Nanobody substitutions at the surface of Ribonuclease Z

Target, Ribonuclease Z from Avrilella dinanensis (possibly a single domain): MKVKEKGHTVIITQASEAVTDFLDKLTAEYAQFKDKNLIIDLSGENTSDVQLFDSLSEKHRNNKKSFVLVMNHADIDDLEDDIIIVPTLQEAHDVIEMEEIERDLGF

Starting nanobody (VHH): QVQLQESGGGLVQAGGSLRLSCAASGNISSLSAMGWYRQAPGKEREFVAGIKGERTKYADSVKGRFTISRDNAKNTVYLQMNSLKPEDTAVYYCAALSRPDKRLYWGQGTQVTVSS

Modelled complex:
């Protein structure tokens, strides 16, 4: 798990570990990220595991922060939630910018 | 499905003005915030301006020079660009956030070229 902070956004990248090990580590370290917008970069991952992030995504979005997954392709049929999945890091940043406008009465 | 169509780009001398338009069509009731991004050759796409309701946001590089506005009757967002500089040269993209569709929608882009 690799972590890069850029302003109010943290980019958390899956390295060579399995997605379940990645999620376990992210969950264990979550307290340090709770007040940041999160980009979860899963570029090398199979889309069938996206639902594993539903609980963490909901928790993070309820705290009025963005939670965006990056995957080269996604299985959107299984998503009933507000998780946004995009193909690139650039689009993840673009989404976060628009979401801050959408929710910005609190700055 | 949502379609975004930009217009108003072109060639202008430094210090000049242009107004960009972005007309939205299709399932426009799904749209929330709308805005403008730009991409200069060899650079990453960057946020320029966005609007939702009465709220607006601007990149620092364009504050005081650019104004975003919306005409809800026409489902159109505008970007008034004043005091243009050569560094404003880019392809300008309209974008709109849809929560039900879980994505940004993008226009095809319109070229703005500012000559010195």
């Amino acid at each position: 798990m690799k972590v890069k902070e850029k302003g109010h956004t943290v980019i958390i990248t899956q390295a060579s570990e399995a997605v379940t090990d990645f999620l376990d580590k992210l969950t264990a370290e979550y307290a340090q990220f709770k007040d940041k917008n999160l980009i979860i970069d899963l570029s090398g991952e199979n889309t069938s595991d996206v639902q594993l992030f539903d609980s963490l995504s909901e928790k993070h979005r309820n705290n009025k922060k963005s939670f965006v997954l990056v995957m080269n392709h996604a299985d959107i049929d299984d998503l009933e939630d507000d998780i946004i999945i995009v193909p690139t890091l650039q689009e993840a940043h673009d989404v976060i910018e628009m979401e801050e406008i959408e929710r910005d009465l609190g700055f | 499905q949502v379609q975004l169509q930009e217009s108003g780009g072109g060639l202008v001398q430094a210090g000049g003005s242009l107004r960009l338009s972005c007309a939205a069509s299709g399932n426009i009731s799904s749209l929330s915030a709308m805005g403008w991004y730009r991409q200069a050759p060899g650079k990453e796409r960057e946020f320029v301006a966005g609007i939702k309701g009465e709220r607006t946001k601007y990149a620092d590089s364009v504050k005081g020079r650019f104004t975003i506005s919306r005409d809800n009757a026409k489902n159109t967002v505008y970007l008034q660009m004043n005091s243009l500089k050569p560094e404003d040269t880019a392809v300008y993209y309209c974008a709109a956030l849809s929560r039900p569709d879980k994505r940004l929608y993008w226009g095809q882009g319109t070229q703005v070229t500012v000559s010195s």

The site is largely helical. Target residues V95, M98, I101 and L105 offer nonpolar surface among the acidic D94, E97, E99 and E102, while target R61, D77 and loop residues D81 to I84 extend the site. The nanobody meets it with all three CDR loops and part of its framework. Numbering is sequential along each chain and follows no antibody scheme.

All structures and binding effects here are computed predictions, not measurements. Each trial is compared with the parent sequence, the best design so far. Residues belong to the nanobody unless identified as the target's.

1. Problem: What follows from R55N in CDR2 and A95M in CDR3? Solution: A large predicted loss. In the parent sequence, R55 hydrogen-bonds to the backbone of target D104 and rests against target L105, while A95 grazes target M98. The variant cannot be placed reliably. Asparagine may be too short, or methionine too bulky, but the effects cannot be separated.

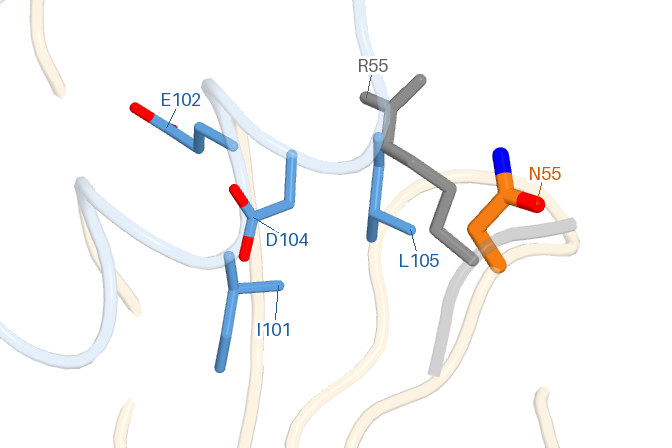
R55N near target I101, E102, D104 and L105, with the old side chain gray, the new one orange and target residues blue. Here and below, any dashes link polar atoms that lie close in one sampled model; the description keeps to bonds found in a majority of the models.

2. Problem: How do G35A in CDR1 and L104I in CDR3 fare? Solution: Predicted binding is essentially unchanged, and the parent sequence stays. The added methyl at position 35 makes fuller contact with target M98, and I104 keeps leucine's contacts with target D94, V95 and M98. Other shifts may cancel out: K52 gains a salt bridge to target E102, for example, while Y37 loses its hold on target D94.

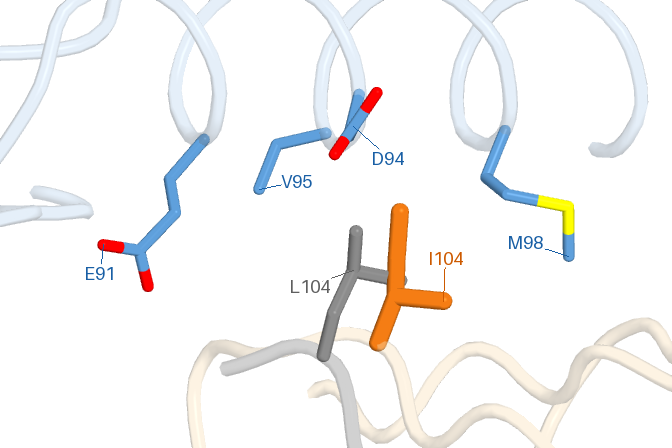
L104I beside target E91, D94, V95 and M98.

3. Problem: What do G35Y in CDR1 and L97D in CDR3 do? Solution: The variant comes out far behind in the prediction, with no dependable pose. G35 originally lies just within reach of target M98, and L97 lies against target M98, E99 and E102. Tyrosine may crowd the first position, and aspartate would bring negative charge toward two glutamates. Either could be responsible.

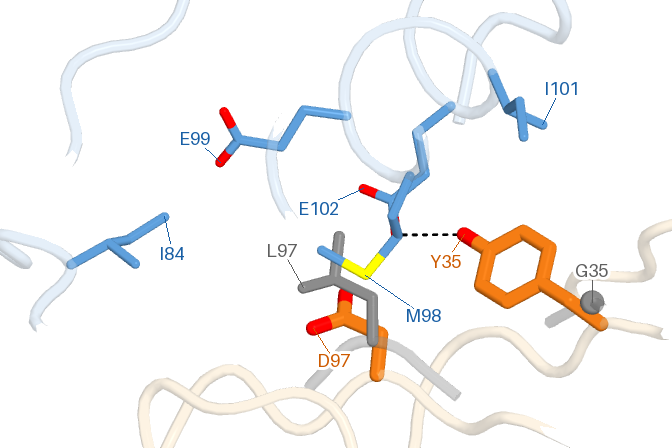
L97D and G35Y with target I84, M98, E99, I101 and E102.

4. Problem: What happens with S32N in CDR1 and R99Q in CDR3? Solution: Predicted binding is greatly reduced. The substitutions replace a serine that hydrogen-bonds to target E102 and an arginine that pairs with target E99, though close to the positive target R61. No trustworthy pose emerges, so contacts cannot show which change matters.

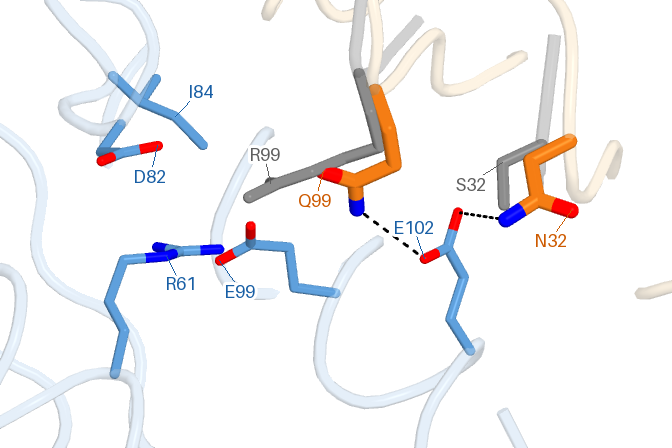
R99Q and S32N with target R61, D82, I84, E99 and E102.

5. Problem: What is the effect of I51N in CDR2 with L104K in CDR3? Solution: The modelled interface deteriorates sharply, leaving the binding position uncertain. I51 only brushes target I101, whereas L104 sits against target D94, V95 and M98. Lysine may put a charge on that partly nonpolar patch, and asparagine may disturb the nanobody's own packing.

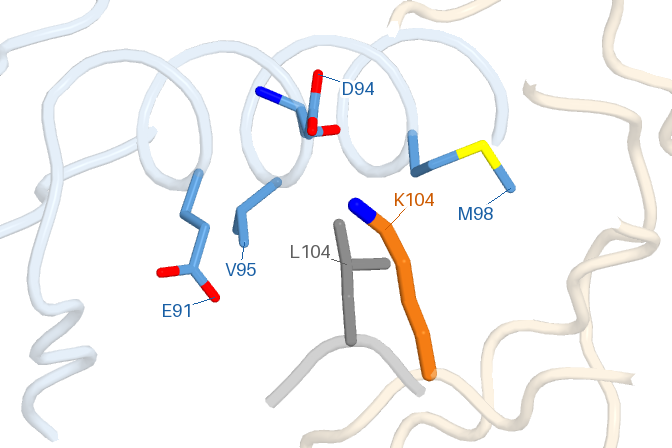
L104K near target E91, D94, V95 and M98.

6. Problem: How do M34I in CDR1 and R55I in CDR2 compare with the parent sequence? Solution: They come out behind in the prediction. I55 retains contact with target L105 but cannot supply arginine's hydrogen bond to the target D104 backbone. Position 34 stays marginal to target M98, yet its neighbours S32 and A33 lose packing, and R45 loses a backbone hydrogen bond to target Q90. The cost may be spread across these changes.

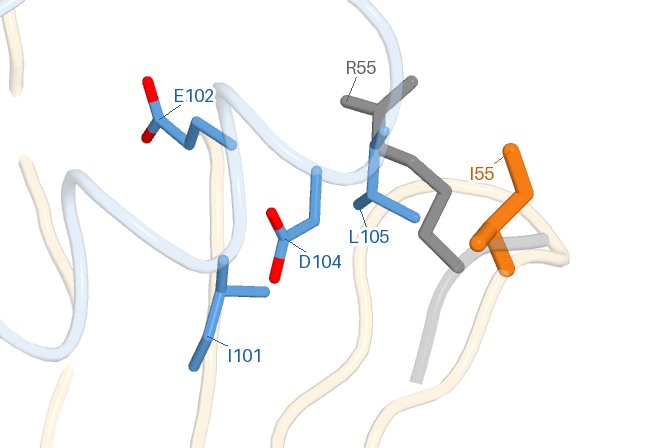
R55I with target I101, E102, D104 and L105.

7. Problem: What results from K52L in CDR2 and R103K in CDR3? Solution: A predicted gain, and both substitutions enter the parent sequence. Leucine lies against target E102 as lysine did, and neither residue at 103 makes a lasting target contact. The contacts therefore leave the gain unexplained. Possibly leucine suits a position where lysine was supplying packing without a salt bridge.

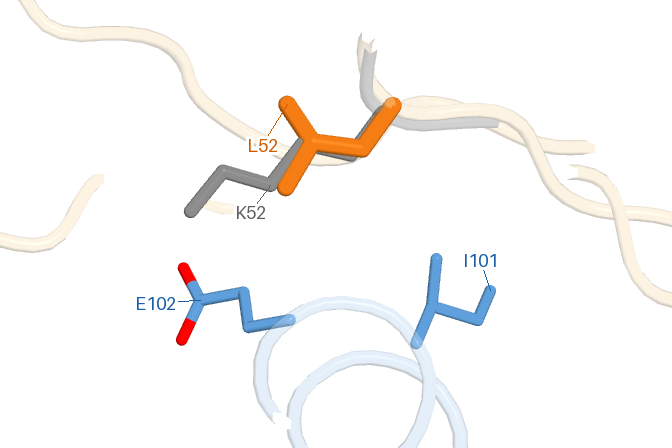
K52L beside target I101 and E102.

8. Problem: What changes with A33L in CDR1 and R55G in CDR2? Solution: The modelled interface improves, and both are carried forward. Alanine reaches only target I101, whereas leucine spans target M98, I101 and E102. Glycine gives up what R55 provides in this parent, a hydrogen bond to the target E102 backbone and contact with target D104. Y37 also shifts from target D94 to E97, and S32 loses its hydrogen bond. Broader coverage of the helix by L33 plausibly outweighs the losses, though its effect is not isolated.

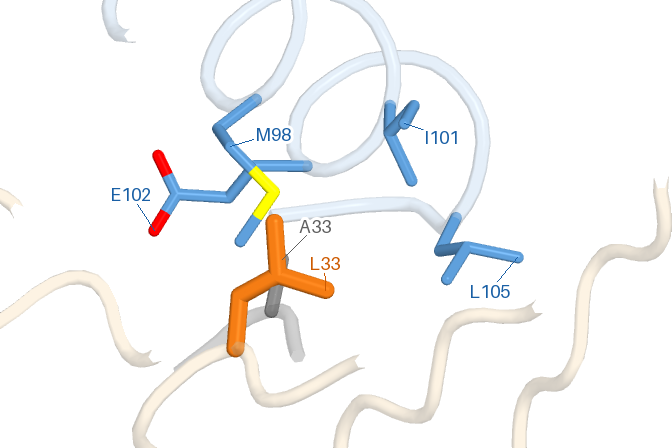
A33L with target M98, I101, E102 and L105.

9. Problem: How does the design respond to L52F and T56F, both in CDR2? Solution: Predicted binding is reduced. F52 adds target G106 to leucine's contacts with target E102 and L105, while F56, like threonine, only skims target L105. Salt bridges from K57 to target D104 and from K103 to target D77, both present in this parent, disappear. The extra aromatic bulk apparently does not compensate.

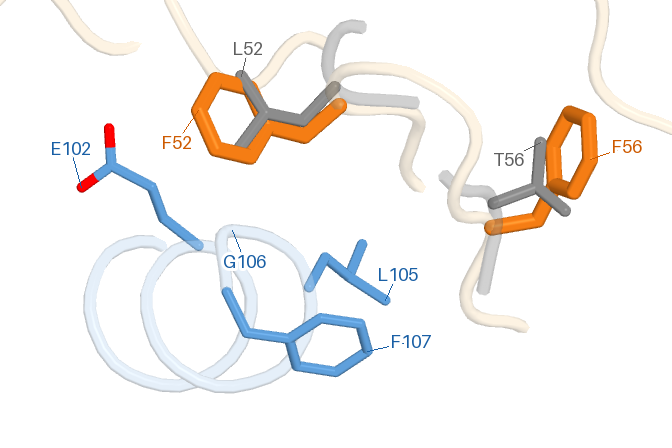
L52F and T56F near target E102, L105, G106 and F107.

10. Problem: What do L33M in CDR1 and L97I in CDR3 yield? Solution: A large predicted loss. M33 keeps target M98 and I101 but loses target E102. I97 settles against target M98 alone, where leucine lightly reaches target M98, E99 and E102. L52 also loses target L105, and K103 its salt bridge. Both substitutions stay nonpolar, which suggests that shape matters here.

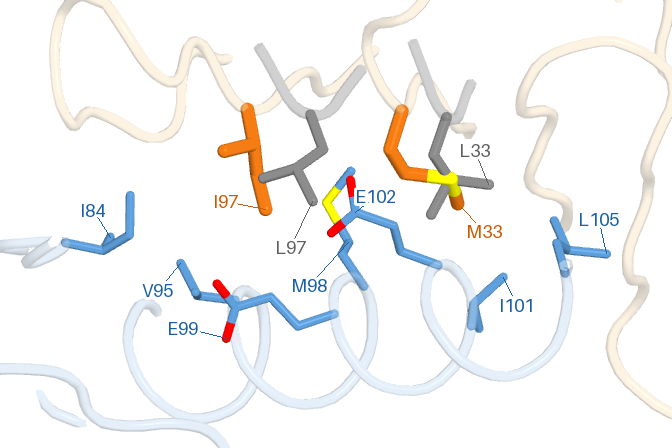
L33M and L97I with target M98, E99, I101, E102 and nearby residues.

11. Problem: What follows from L97H and K102Y in CDR3? Solution: The pair falls far behind in the prediction. H97 contacts target M98, E99 and E102 and hydrogen-bonds to the last, but R99 loses its salt bridge to that glutamate. Y102 gives up lysine's contact with target D82 and finds no stable replacement. Histidine may be competing with R99 for the same partner.

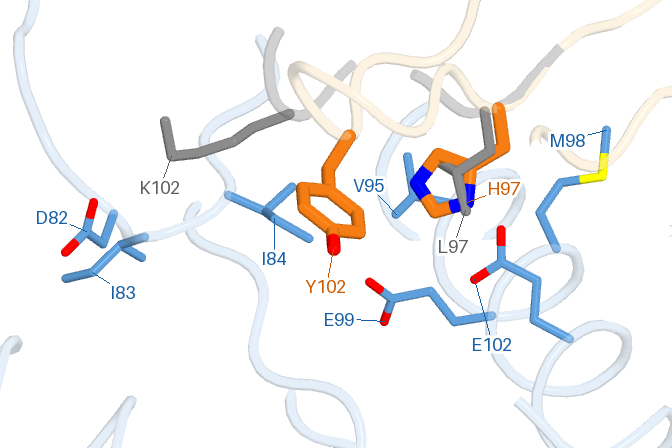
L97H and K102Y with target D82, I84, M98, E99, E102 and nearby residues.

12. Problem: How do R99G and K103E in CDR3 fare? Solution: The modelled interface deteriorates. Glycine removes the salt bridges to target E99 and E102, and glutamate removes the one to target D77. Making the loop more negative probably suits this acidic surface poorly, and glycine may also loosen it.

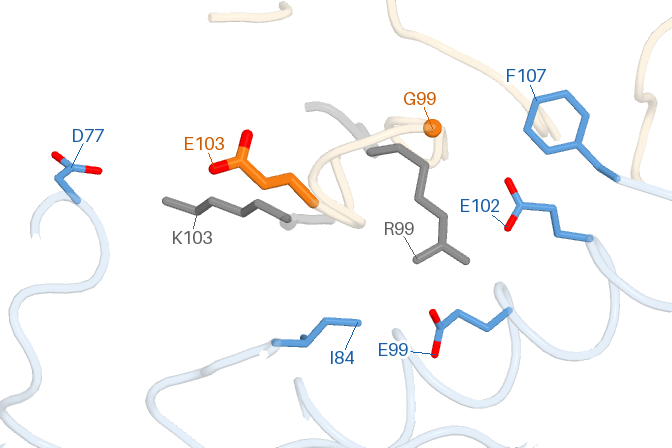
R99G and K103E near target D77, I84, E99, E102 and F107.

13. Problem: What is the effect of L33V in CDR1 with K57M in CDR2? Solution: The prediction is about level, so neither is kept. V33 holds target M98 and E102 but falls short of target I101. M57 stays against target I101 and trades the salt bridge with target D104 for simple contact. S32 regains its hydrogen bond to target E102, perhaps offsetting these losses.

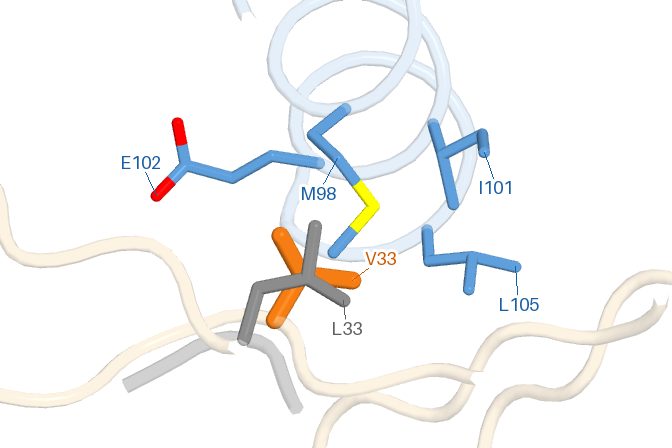
L33V beside target M98, I101, E102 and L105.

14. Problem: What happens with L97I and K102R in CDR3? Solution: Predicted binding drops steeply. I97 meets target M98 and E99. R102 leaves target D82 to pair with target E99 and E102, while R99 loses its own bridge to the latter. Both variants containing L97I do much worse, which casts suspicion on isoleucine's branching near the backbone without proving it responsible.

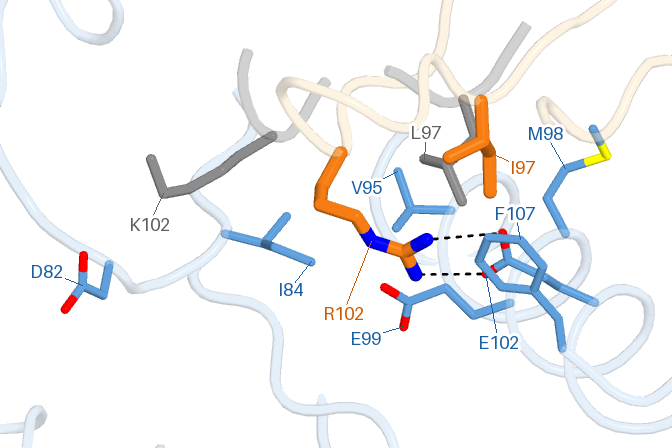
K102R and L97I with target D82, M98, E99, E102 and nearby residues.

15. Problem: What results from T56I in CDR2 and L97R in CDR3? Solution: The modelled interface deteriorates greatly. Position 56 remains at the fringe of target L105, and L52 loses contact with that residue. R97 replaces leucine's light contacts with salt bridges to target E99 and E102, but approaches target R61. Repulsion or poor fit may outweigh the new charge pairs.

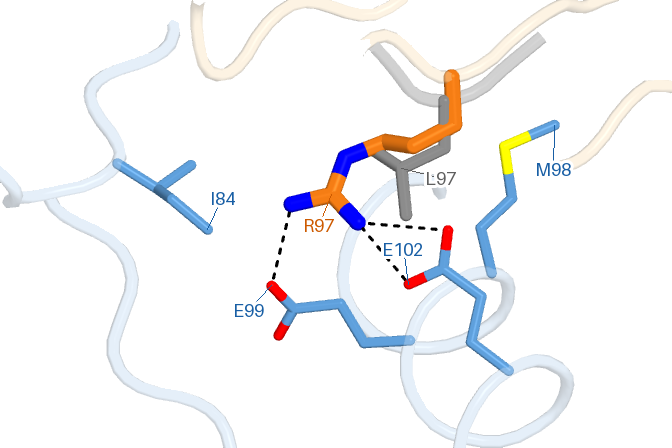
L97R near target I84, M98, E99 and E102.

16. Problem: How does K102R behave alongside L104N in CDR3? Solution: The result is a predicted loss. R102 exchanges target D82 for contact with target I84 and salt bridges to target E99 and E102, close to the like-charged target R61. N104 retains only target V95, losing target D94 and M98. The polar amide probably covers this patch less well than leucine, though arginine may share the cost.

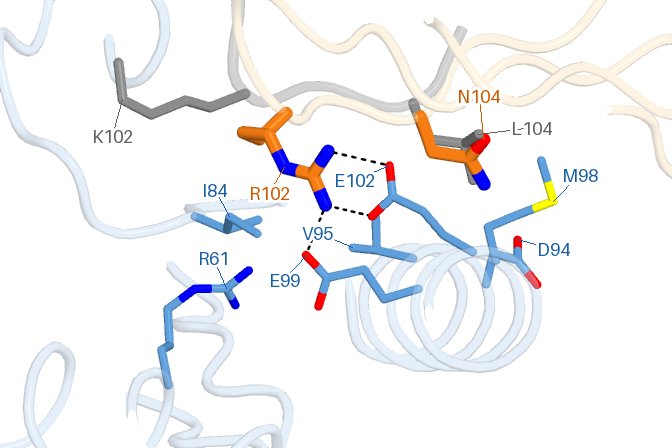
K102R and L104N with target R61, I84, D94, V95, M98, E99 and E102.

17. Problem: What do L52F in CDR2 and L104I in CDR3 do together? Solution: Predicted binding holds roughly steady, and the parent sequence is retained. F52 again adds target G106, and I104 preserves contact with target D94, V95 and M98. S32, A95 and L97 gain contacts while K103 loses its salt bridge. Together with trial 2, this suggests that isoleucine is tolerated at 104. It also hints that T56F contributes to the loss in trial 9.

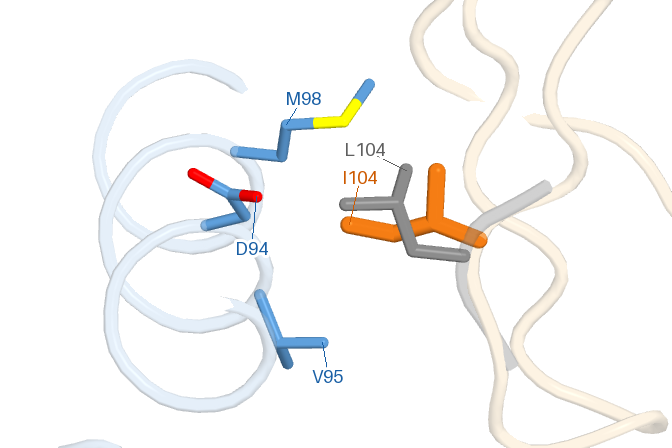
L104I against target D94, V95 and M98.

18. Problem: What changes with L31I in CDR1 and R99Q in CDR3? Solution: The variant comes out ahead in the prediction and becomes the parent sequence. Position 31 has no persistent target contact before or after. Q99 replaces arginine's salt bridges with hydrogen bonds to target R61, E99 and E102, and S32 and L97 both engage target E102. A neutral amide can donate and accept hydrogen bonds, which may suit this mixture of charges. R99Q also appears in the large loss of trial 4, so its partner substitution or the surrounding sequence seems to matter.

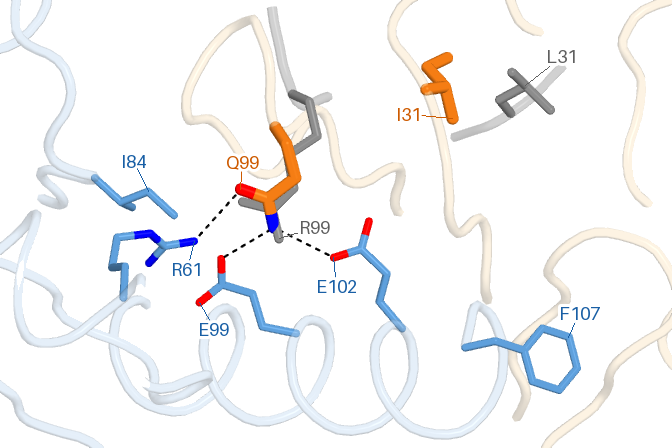
R99Q and L31I with target R61, I84, E99, E102 and F107.

19. Problem: How do A95L and L104N in CDR3 fare? Solution: Predicted binding is greatly reduced, and no reliable pose is found. Leucine may overfill the space where A95 just reaches target M98. Asparagine probably weakens the contact of position 104 with target D94 and M98, as in trial 16.

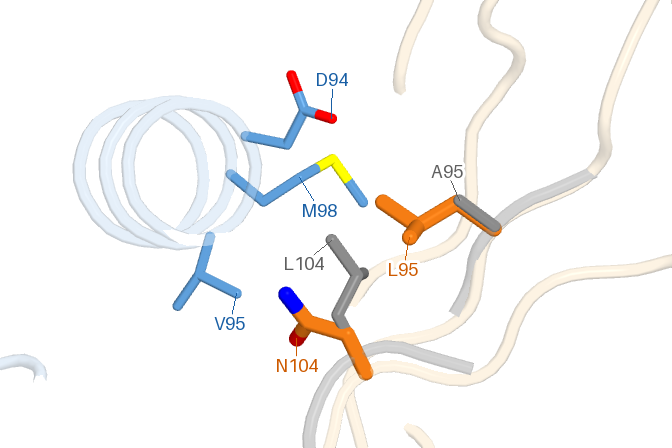
L104N and A95L, laid onto the parent's pose, with target D94, V95 and M98.

The best design is that of trial 18, carrying L31I, A33L, K52L, R55G, R99Q and R103K. It comes out far ahead of the start in the prediction, with a confidently modelled interface.

Final nanobody: QVQLQESGGGLVQAGGSLRLSCAASGNISSISLMGWYRQAPGKEREFVAGILGEGTKYADSVKGRFTISRDNAKNTVYLQMNSLKPEDTAVYYCAALSQPDKKLYWGQGTQVTVSS

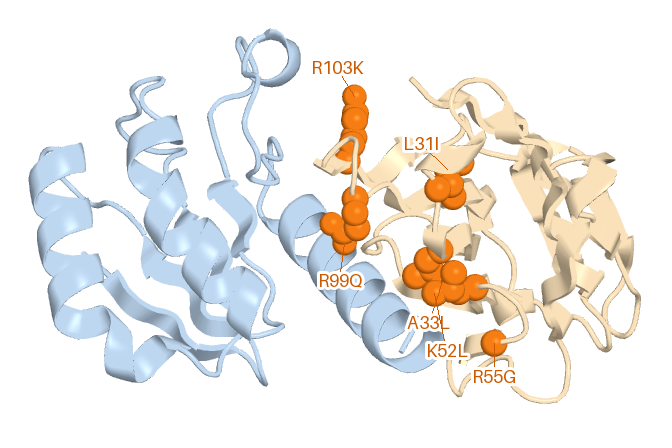
The whole final complex, with the target pale blue, the nanobody pale orange and side chains that differ from the start as orange spheres.

Against this target, the predictions favor nonpolar coverage of the helix: L33 over target M98, I101 and E102, L52 beside target E102 and L105, L97 against target M98, E99 and E102, and leucine or isoleucine at 104 over target D94, V95 and M98. Framework Y37, R45, F47 and W106, none of them varied, add contacts from target D94 to I101. Around this core, the favored design uses S32 to hydrogen-bond to target E102, glutamine at 99 to link target R61 with the neighbouring glutamates, and K103 to pair with target D77.

The predictions disfavor variants that replace L97, enlarge A95, put polar or charged residues at 104, or combine glycine at 99 with glutamate at 103. New salt bridges alone do not ensure a predicted gain. Because every trial pairs two substitutions, these preferences for individual positions remain inferences.